The starting design is a helical minibinder of 66 residues that lies across a helix and several strands of its target, the uncharacterized Synechocystis protein ssr2439.

Target sequence: MQAQTFSHLHSQSSQRTTEVTLYLTIPESYRQEPIVTQLVSRYQLQVNILAATLGTNGGQGQFKLTLIGHAQAINNALAYLEQLQVTIVLDQESDGW

Starting design: SNELPRKEFIELFKQLVNSMPGILKEFSEDEIIEIMRFLMGASDEQEELLKELTKKYYRFWKKENQ

Modelled complex:
């Protein structure tokens, strides 16, 4: 019945949870798109909202978010966000090293 | 167009509001409604539910932080 098979999916109760902080700018035309909803429900990330700015010009919103979860899930979520027409800036000074 | 069912919408709202206590301090109730609308993608039909949830949690949060 319940055969917790020996898949290669190790139960990783102490697995590496990583976090990525980013700025997300959502234009008003996307206001009804369930962006963070997908991050939580589809990618099973915890999302912390660190800051929010509501734009008076054009009605856009800018949000500083921390995504918390397995690295693979975060990478998949970032790919999903890149497919949207929203602006994403990772919280690093520059990738120009 | 990918609306959550009502129950899942409520659960996500609770998760998000519990993840942003600093924002509750900075924003008015109406601004929190707009923030949550952006984050959750509320449809016009979900807007009344979003307002009710925000009102409830904002009053609860204010009581605990006084």
């Amino acid at each position: 019945m319940q055969a917790q098979t020996f898949s290669h999916l190790h139960s990783q109760s102490s697995q590496r949870t990583t976090e990525v902080t980013l700025y997300l700018t959502i234009p008003e035309s996307y206001r009804q798109e369930p962006i963070v909803t997908q991050l939580v429900s589809r990618y099973q990330l915890q999302v912390n909202i660190l800051a929010a700015t509501l734009g008076t010009n054009g009605g856009q919103g800018q949000f500083k978010l921390t995504l918390i979860g397995h690295a693979q899930a975060i990478n998949n979520a970032l790919a999903y966000l890149e497919q949207l027409q929203v602006t994403i800036v990772l919280d690093q000074e520059s990738d120009g090293w | 167009s990918n609306e959550l069912p009502r129950k899942e919408f409520i659960e996500l709202f609770k998760q998000l509001v519990n993840s942003m206590p600093g924002i509750l301090k900075e924003f008015s109730e109406d601004e929190i409604i707009e923030i949550m609308r952006f984050l959750m993608g509320a449809s016009d039909e979900q807007e009344e539910l979003l307002k009710e949830l925000t009102k409830k949690y904002y009053r609860f949060w204010k009581k605990e932080n006084q």

The binder's first helix rests against target V36, T37, V40 and I49, while its third covers target R31, A52, L54 and F63. All structures and binding changes here are computed, not measured in the lab. Each candidate is compared with the baseline, the best design so far. Residues belong to the binder unless marked as the target's.

## Candidate 1

The mutation is F to D at position 38, where the ring lies among target I26, R31, L54, Q60, G61 and F63. Where it is made, predicted affinity probably slips, and the baseline stands. D38 reaches only target F63, and E34 loses its salt bridge to target R31. A short, charged side chain seems ill suited to this largely nonpolar pocket.

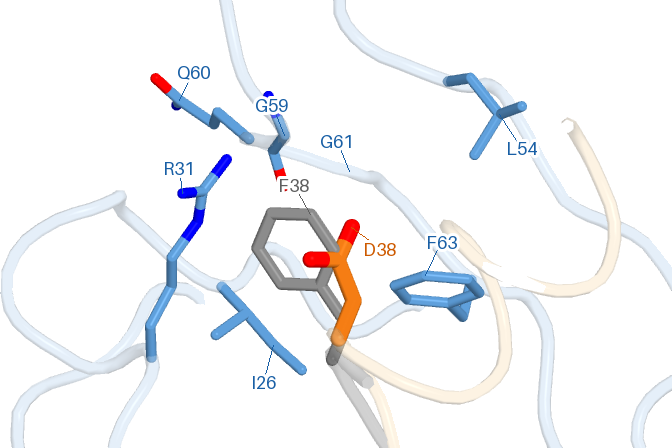
F to D at position 38, old side chain gray and new orange, with target residues including I26, R31, L54 and F63 in blue. These views use one predicted model apiece and draw its polar contacts as dashes; the text follows the consensus of the predictions, so the two can differ.

## Candidate 2

G to R at position 41 replaces a loop glycine that grazes target R31 through P34. Scoring it predicts far better binding, making this the baseline. R41 only brushes target P34, but A42 now meets that proline, and Q15 hydrogen-bonds to target N48 and the target V47 backbone. The benefit may therefore be indirect.

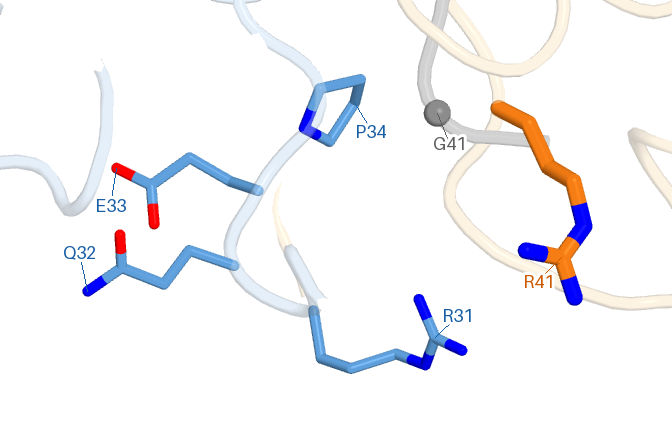
G to R at position 41, beside target R31, Q32, E33 and P34.

## Candidate 3

This candidate combines L to V at position 12, S to N at 19, F to H at 27 and R to F at 37. L12 touches target T37 and V40, S19 target N48 and I49, and F27 target A52; R37 currently lacks a consistent partner. With these mutations, the binder is predicted to bind more tightly, and all are kept. V12 retains leucine's partners, N19 forms a backbone-to-backbone hydrogen bond with target I49, and H27 and F37 touch little or nothing. The backbone pairing may help, but no mutation is tested alone here.

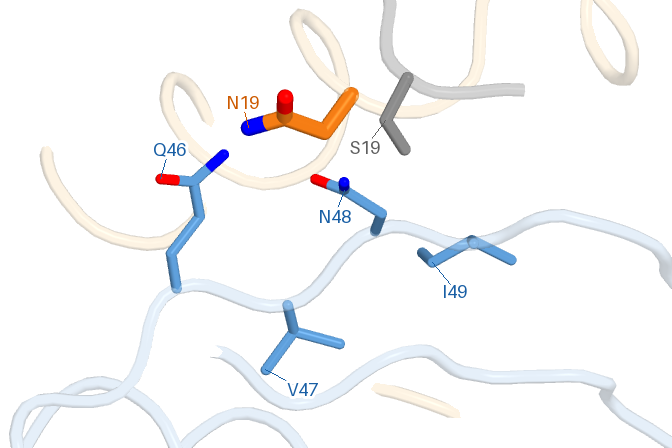
S to N at position 19, along target Q46 through I49.

## Candidate 4

The mutations are E to I at position 34, I to V at 35, M to N at 40 and R to K at 41. I35 sits against target A52, L54 and F63. E34 skims target L54, M40 skims target P34 and T37, and R41 lies near the like-charged target R31. The predicted effect on binding is strongly negative, so none is kept. N40 and K41 add hydrogen bonds, while V35 loses target A52. Thinner packing could contribute, though the cause is unresolved.

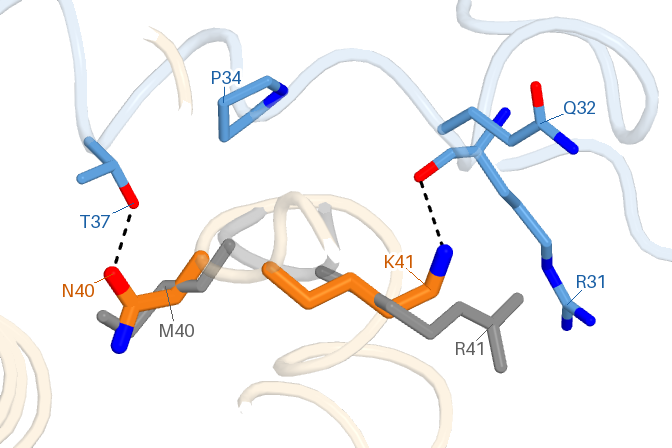
R to K at position 41 and M to N at 40, with target R31, Q32, P34 and T37.

## Candidate 5

G to E at position 22 alters a residue with no lasting target contact. Predicted affinity is roughly preserved, and the baseline stays. E22 just reaches target L50, which suggests a peripheral position.

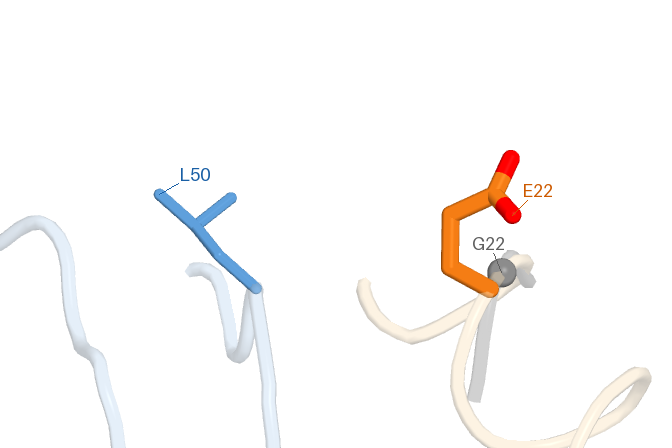
G to E at position 22, near target L50.

## Candidate 6

Here L to Q at position 4 joins Q to L at 15, N to L at 19 and H to L at 27. L4 contacts target T37 and S41, Q15 target V40, and N19 target N48 and I49, while H27 grazes target A52. Scoring the set predicts far poorer binding, and it is dropped. The binder cannot be placed reliably, so contacts offer no explanation.

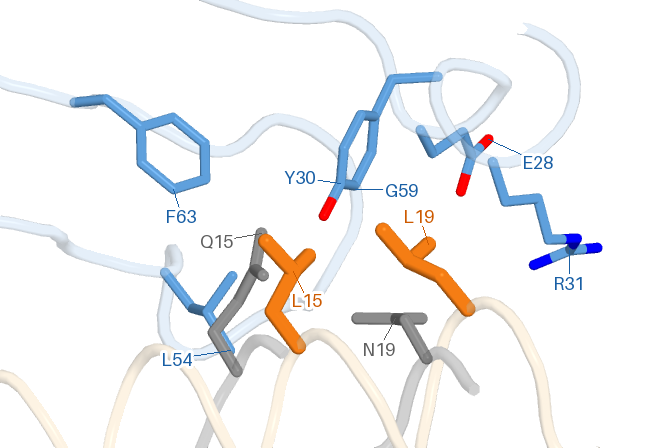
N to L at position 19 and Q to L at 15, with the old binder overlaid on the new pose near target E28, Y30, R31 and L54.

## Candidate 7

R to G at position 41 removes the arginine near target R31. With glycine restored, the modelled binder appears to bind more tightly and becomes the baseline. G41 again skims the target loop, Q15 and N19 hydrogen-bond to the target V47 backbone, and the M40 backbone bonds to target T37. Relief of charge repulsion is plausible, but arginine was strongly favored before candidate 3's mutations, so the preference seems to depend on the surrounding sequence.

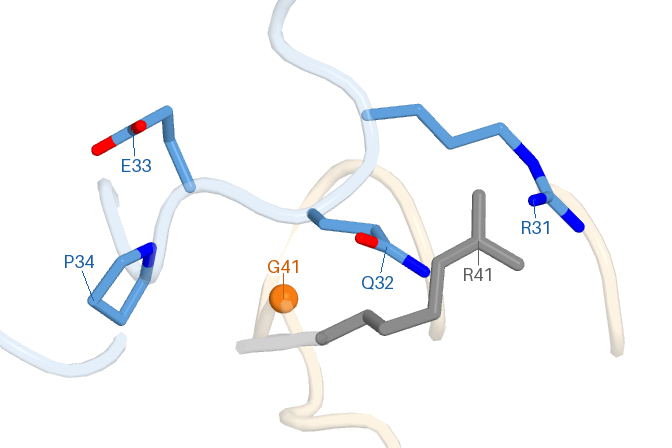
R to G at position 41, beside target R31 through P34.

## Candidate 8

This set is Q to F at position 15, I to E at 35, F to R at 37 and F to Y at 38. Q15 contacts target V40 and V47, I35 target A52, L54 and F63, and F37 target R31; F38 fills its pocket. The computed effect is strongly negative, and the baseline holds. E35 puts a charge against nonpolar side chains, and R37 approaches the positive target R31. Either might outweigh Y38's new hydrogen bond to the target G59 backbone.

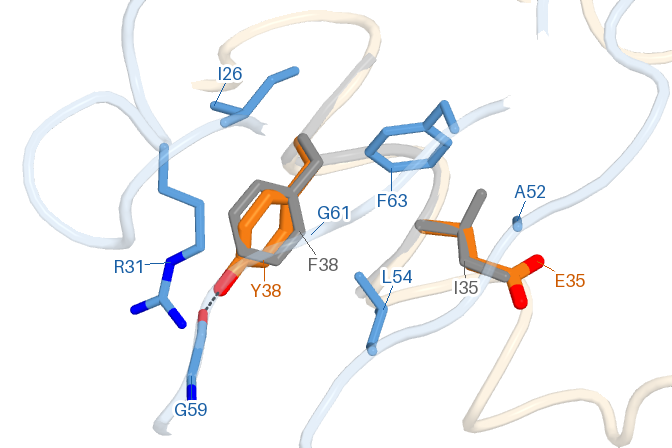
F to Y at position 38 and I to E at 35, with target I26, R31, A52, L54, G59 and F63.

## Candidate 9

I to Y at position 35 and L to W at 39 change residues that share target F63, with I35 also on target A52 and L54, and L39 on target V36 and I49. Where both are made, predicted affinity falls, and neither is kept. The rings retain those partners, but L16 loses target I49 and L4 loses target S41. Extra bulk may displace other parts of the binder.

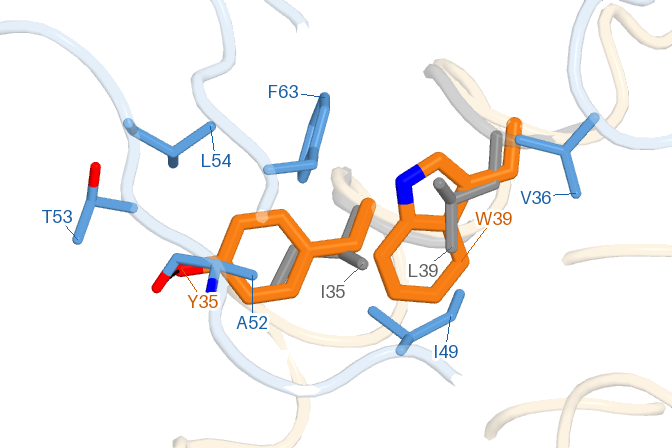
L to W at position 39 and I to Y at 35, against target V36, I49, A52, L54 and F63.

## Candidate 10

N to S at position 19 shortens a residue that touches target N48 and hydrogen-bonds to the backbones of target V47 and I49. Scoring it predicts essentially unchanged binding, so N19 stays. Serine still meets target N48 and bonds to target I49, suggesting that either small polar residue serves.

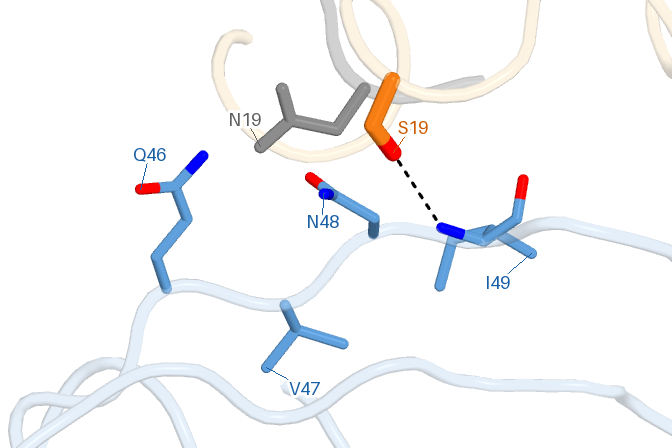
N to S at position 19, along target Q46 through I49.

## Candidate 11

The mutations are V to S at position 12, E to V at 31, F to Y at 37 and G to L at 41. V12 rests on target T37 and V40, E31 on target L54, and F37 on target R31; G41 skims the adjoining target loop. With these changes, the binder is predicted to bind far less tightly, and the baseline remains. No trustworthy placement emerges, leaving the cause open.

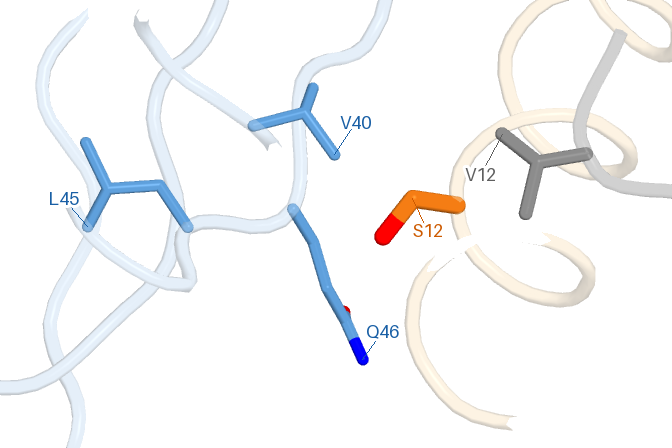
V to S at position 12, with the old binder overlaid on the new pose near target V40, L45 and Q46.

## Candidate 12

V to T at position 12 accompanies I to W at 35, L to W at 39 and G to T at 41. V12 meets target T37 and V40, I35 and L39 share target F63, and G41 brushes target R31 through P34. The predicted effect is strongly negative, and all are discarded. The pose is too uncertain to interpret, although crowding by two large rings would fit candidate 9.

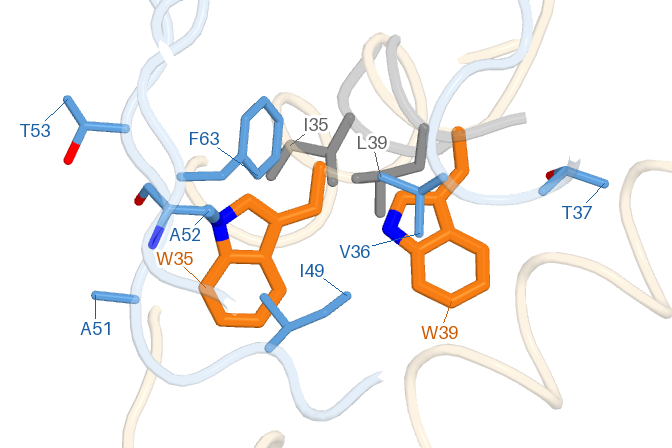
L to W at position 39 and I to W at 35, with target V36, I49, A52 and F63.

## Candidate 13

I to V at position 23 is paired with D to P at 44. I23 lies against target I49, A51 and A52, while D44 hardly reaches target Q32. Where both are made, predicted affinity climbs slightly, giving a new baseline. V23 keeps the same partners and P44 has no regular one, so the contacts do not explain the gain.

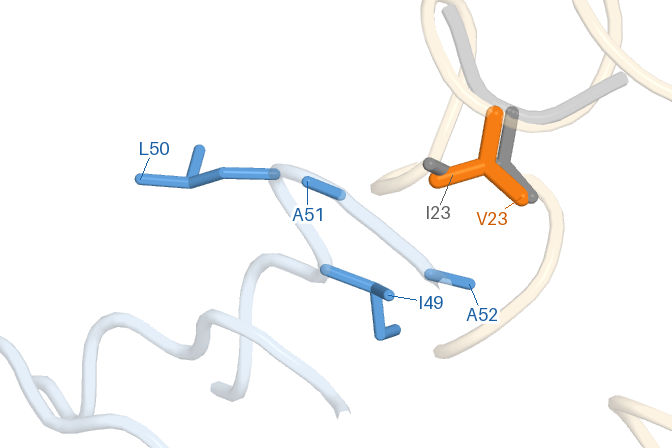
I to V at position 23, against target I49 through A52.

## Candidate 14

E to H at position 3 and A to P at 42 both fall in loops. E3 has no stable partner, and A42 grazes target Q32. Scoring the pair predicts slightly better binding, and both carry forward. H3 settles on target P34, while P42 brushes target R31 and Q32. Either the added contact or a stiffer loop could be responsible.

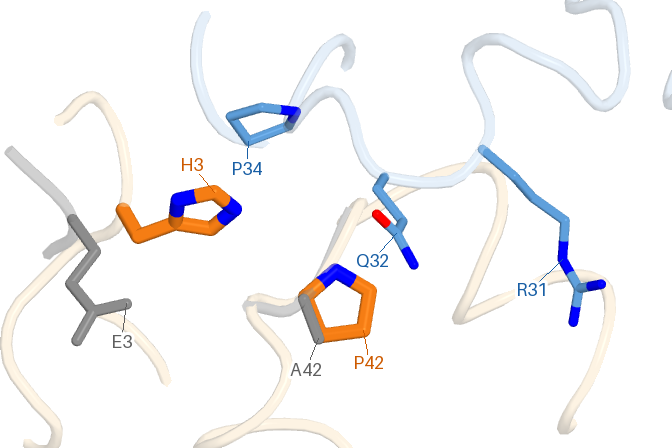
E to H at position 3 and A to P at 42, near target R31, Q32 and P34.

## Candidate 15

Q to K at position 15 comes with N to Q at 19. Q15 contacts target V40 and V47, and N19 target N48 and I49. With both, the modelled binder appears to bind about as tightly, and the baseline is unchanged. K15 makes little contact, but Q19 keeps the backbone pairing with target I49, which may matter more than the side chain.

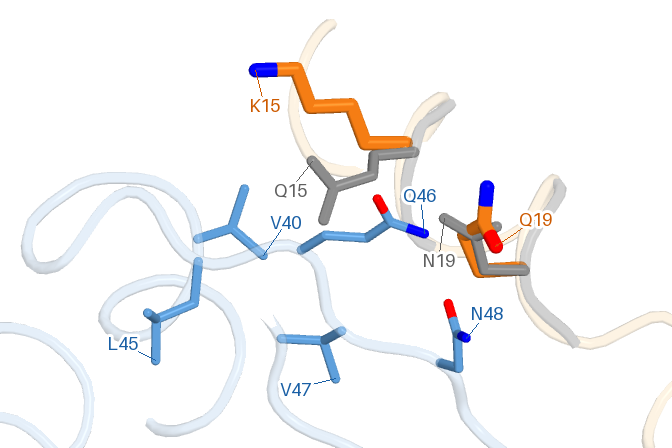
N to Q at position 19 and Q to K at 15, with target V40 and L45 through N48.

## Candidate 16

The mutations are H to I at position 27 and M to L at 40. H27 hydrogen-bonds to the target A52 backbone, and the M40 backbone to target T37. The predicted effect is strongly negative, so neither is kept. Both bonds disappear, and H3 and L4 lose their target contacts. Isoleucine's side chain cannot hydrogen-bond, but the wider losses suggest a shifted pose that either mutation might cause.

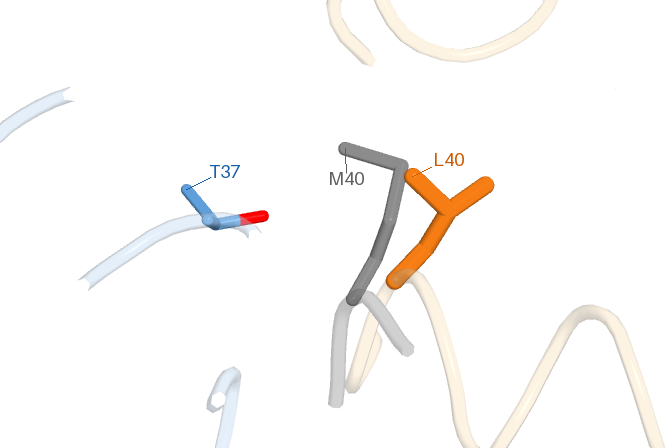
M to L at position 40, beside target T37.

## What the predictions favor

The best design is candidate 14, predicted to bind far better than the start, with a confidently modelled interface. It carries H3, V12, N19, V23, H27, F37, P42 and P44, with position 41 back at glycine.

Final design: SNHLPRKEFIEVFKQLVNNMPGVLKEHSEDEIIEIMFFLMGPSPEQEELLKELTKKYYRFWKKENQ

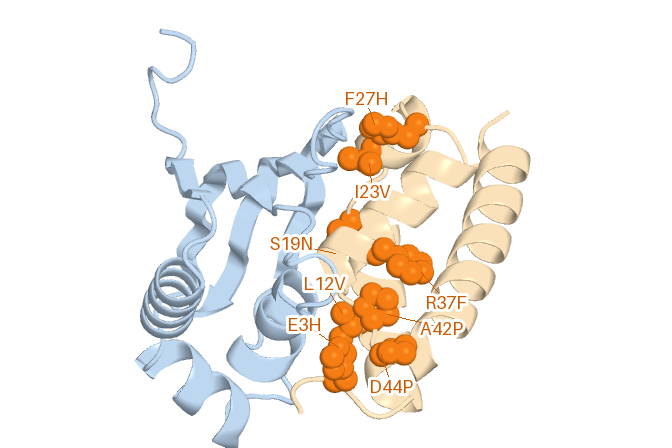
The final complex, target pale blue and binder pale orange, with side chains that differ from the start as orange spheres.

The predictions favor a closely fitted hydrophobic center: F38 in the pocket by target I26, L54 and F63, flanked by medium aliphatic side chains at 35 and 39. Nonpolar L4, V12, L16, M20 and V23 extend this surface over the target helix and around target I49.

Hydrogen bonds surround that center. The backbones of 39 and 40 engage target V36 and T37, and H27 reaches the target A52 backbone. Position 19 bonds to target I49 and accepts N, S or, alongside K15, Q. Position 22 tolerates glutamate, whereas 41 needs judging in each new sequence.

The changes to avoid are acidic residues at 35 and probably 38, large rings at both 35 and 39, and replacing H27 and M40 together with branched aliphatic residues. Most of these cautions come from combined mutations, so they apply most firmly to those combinations.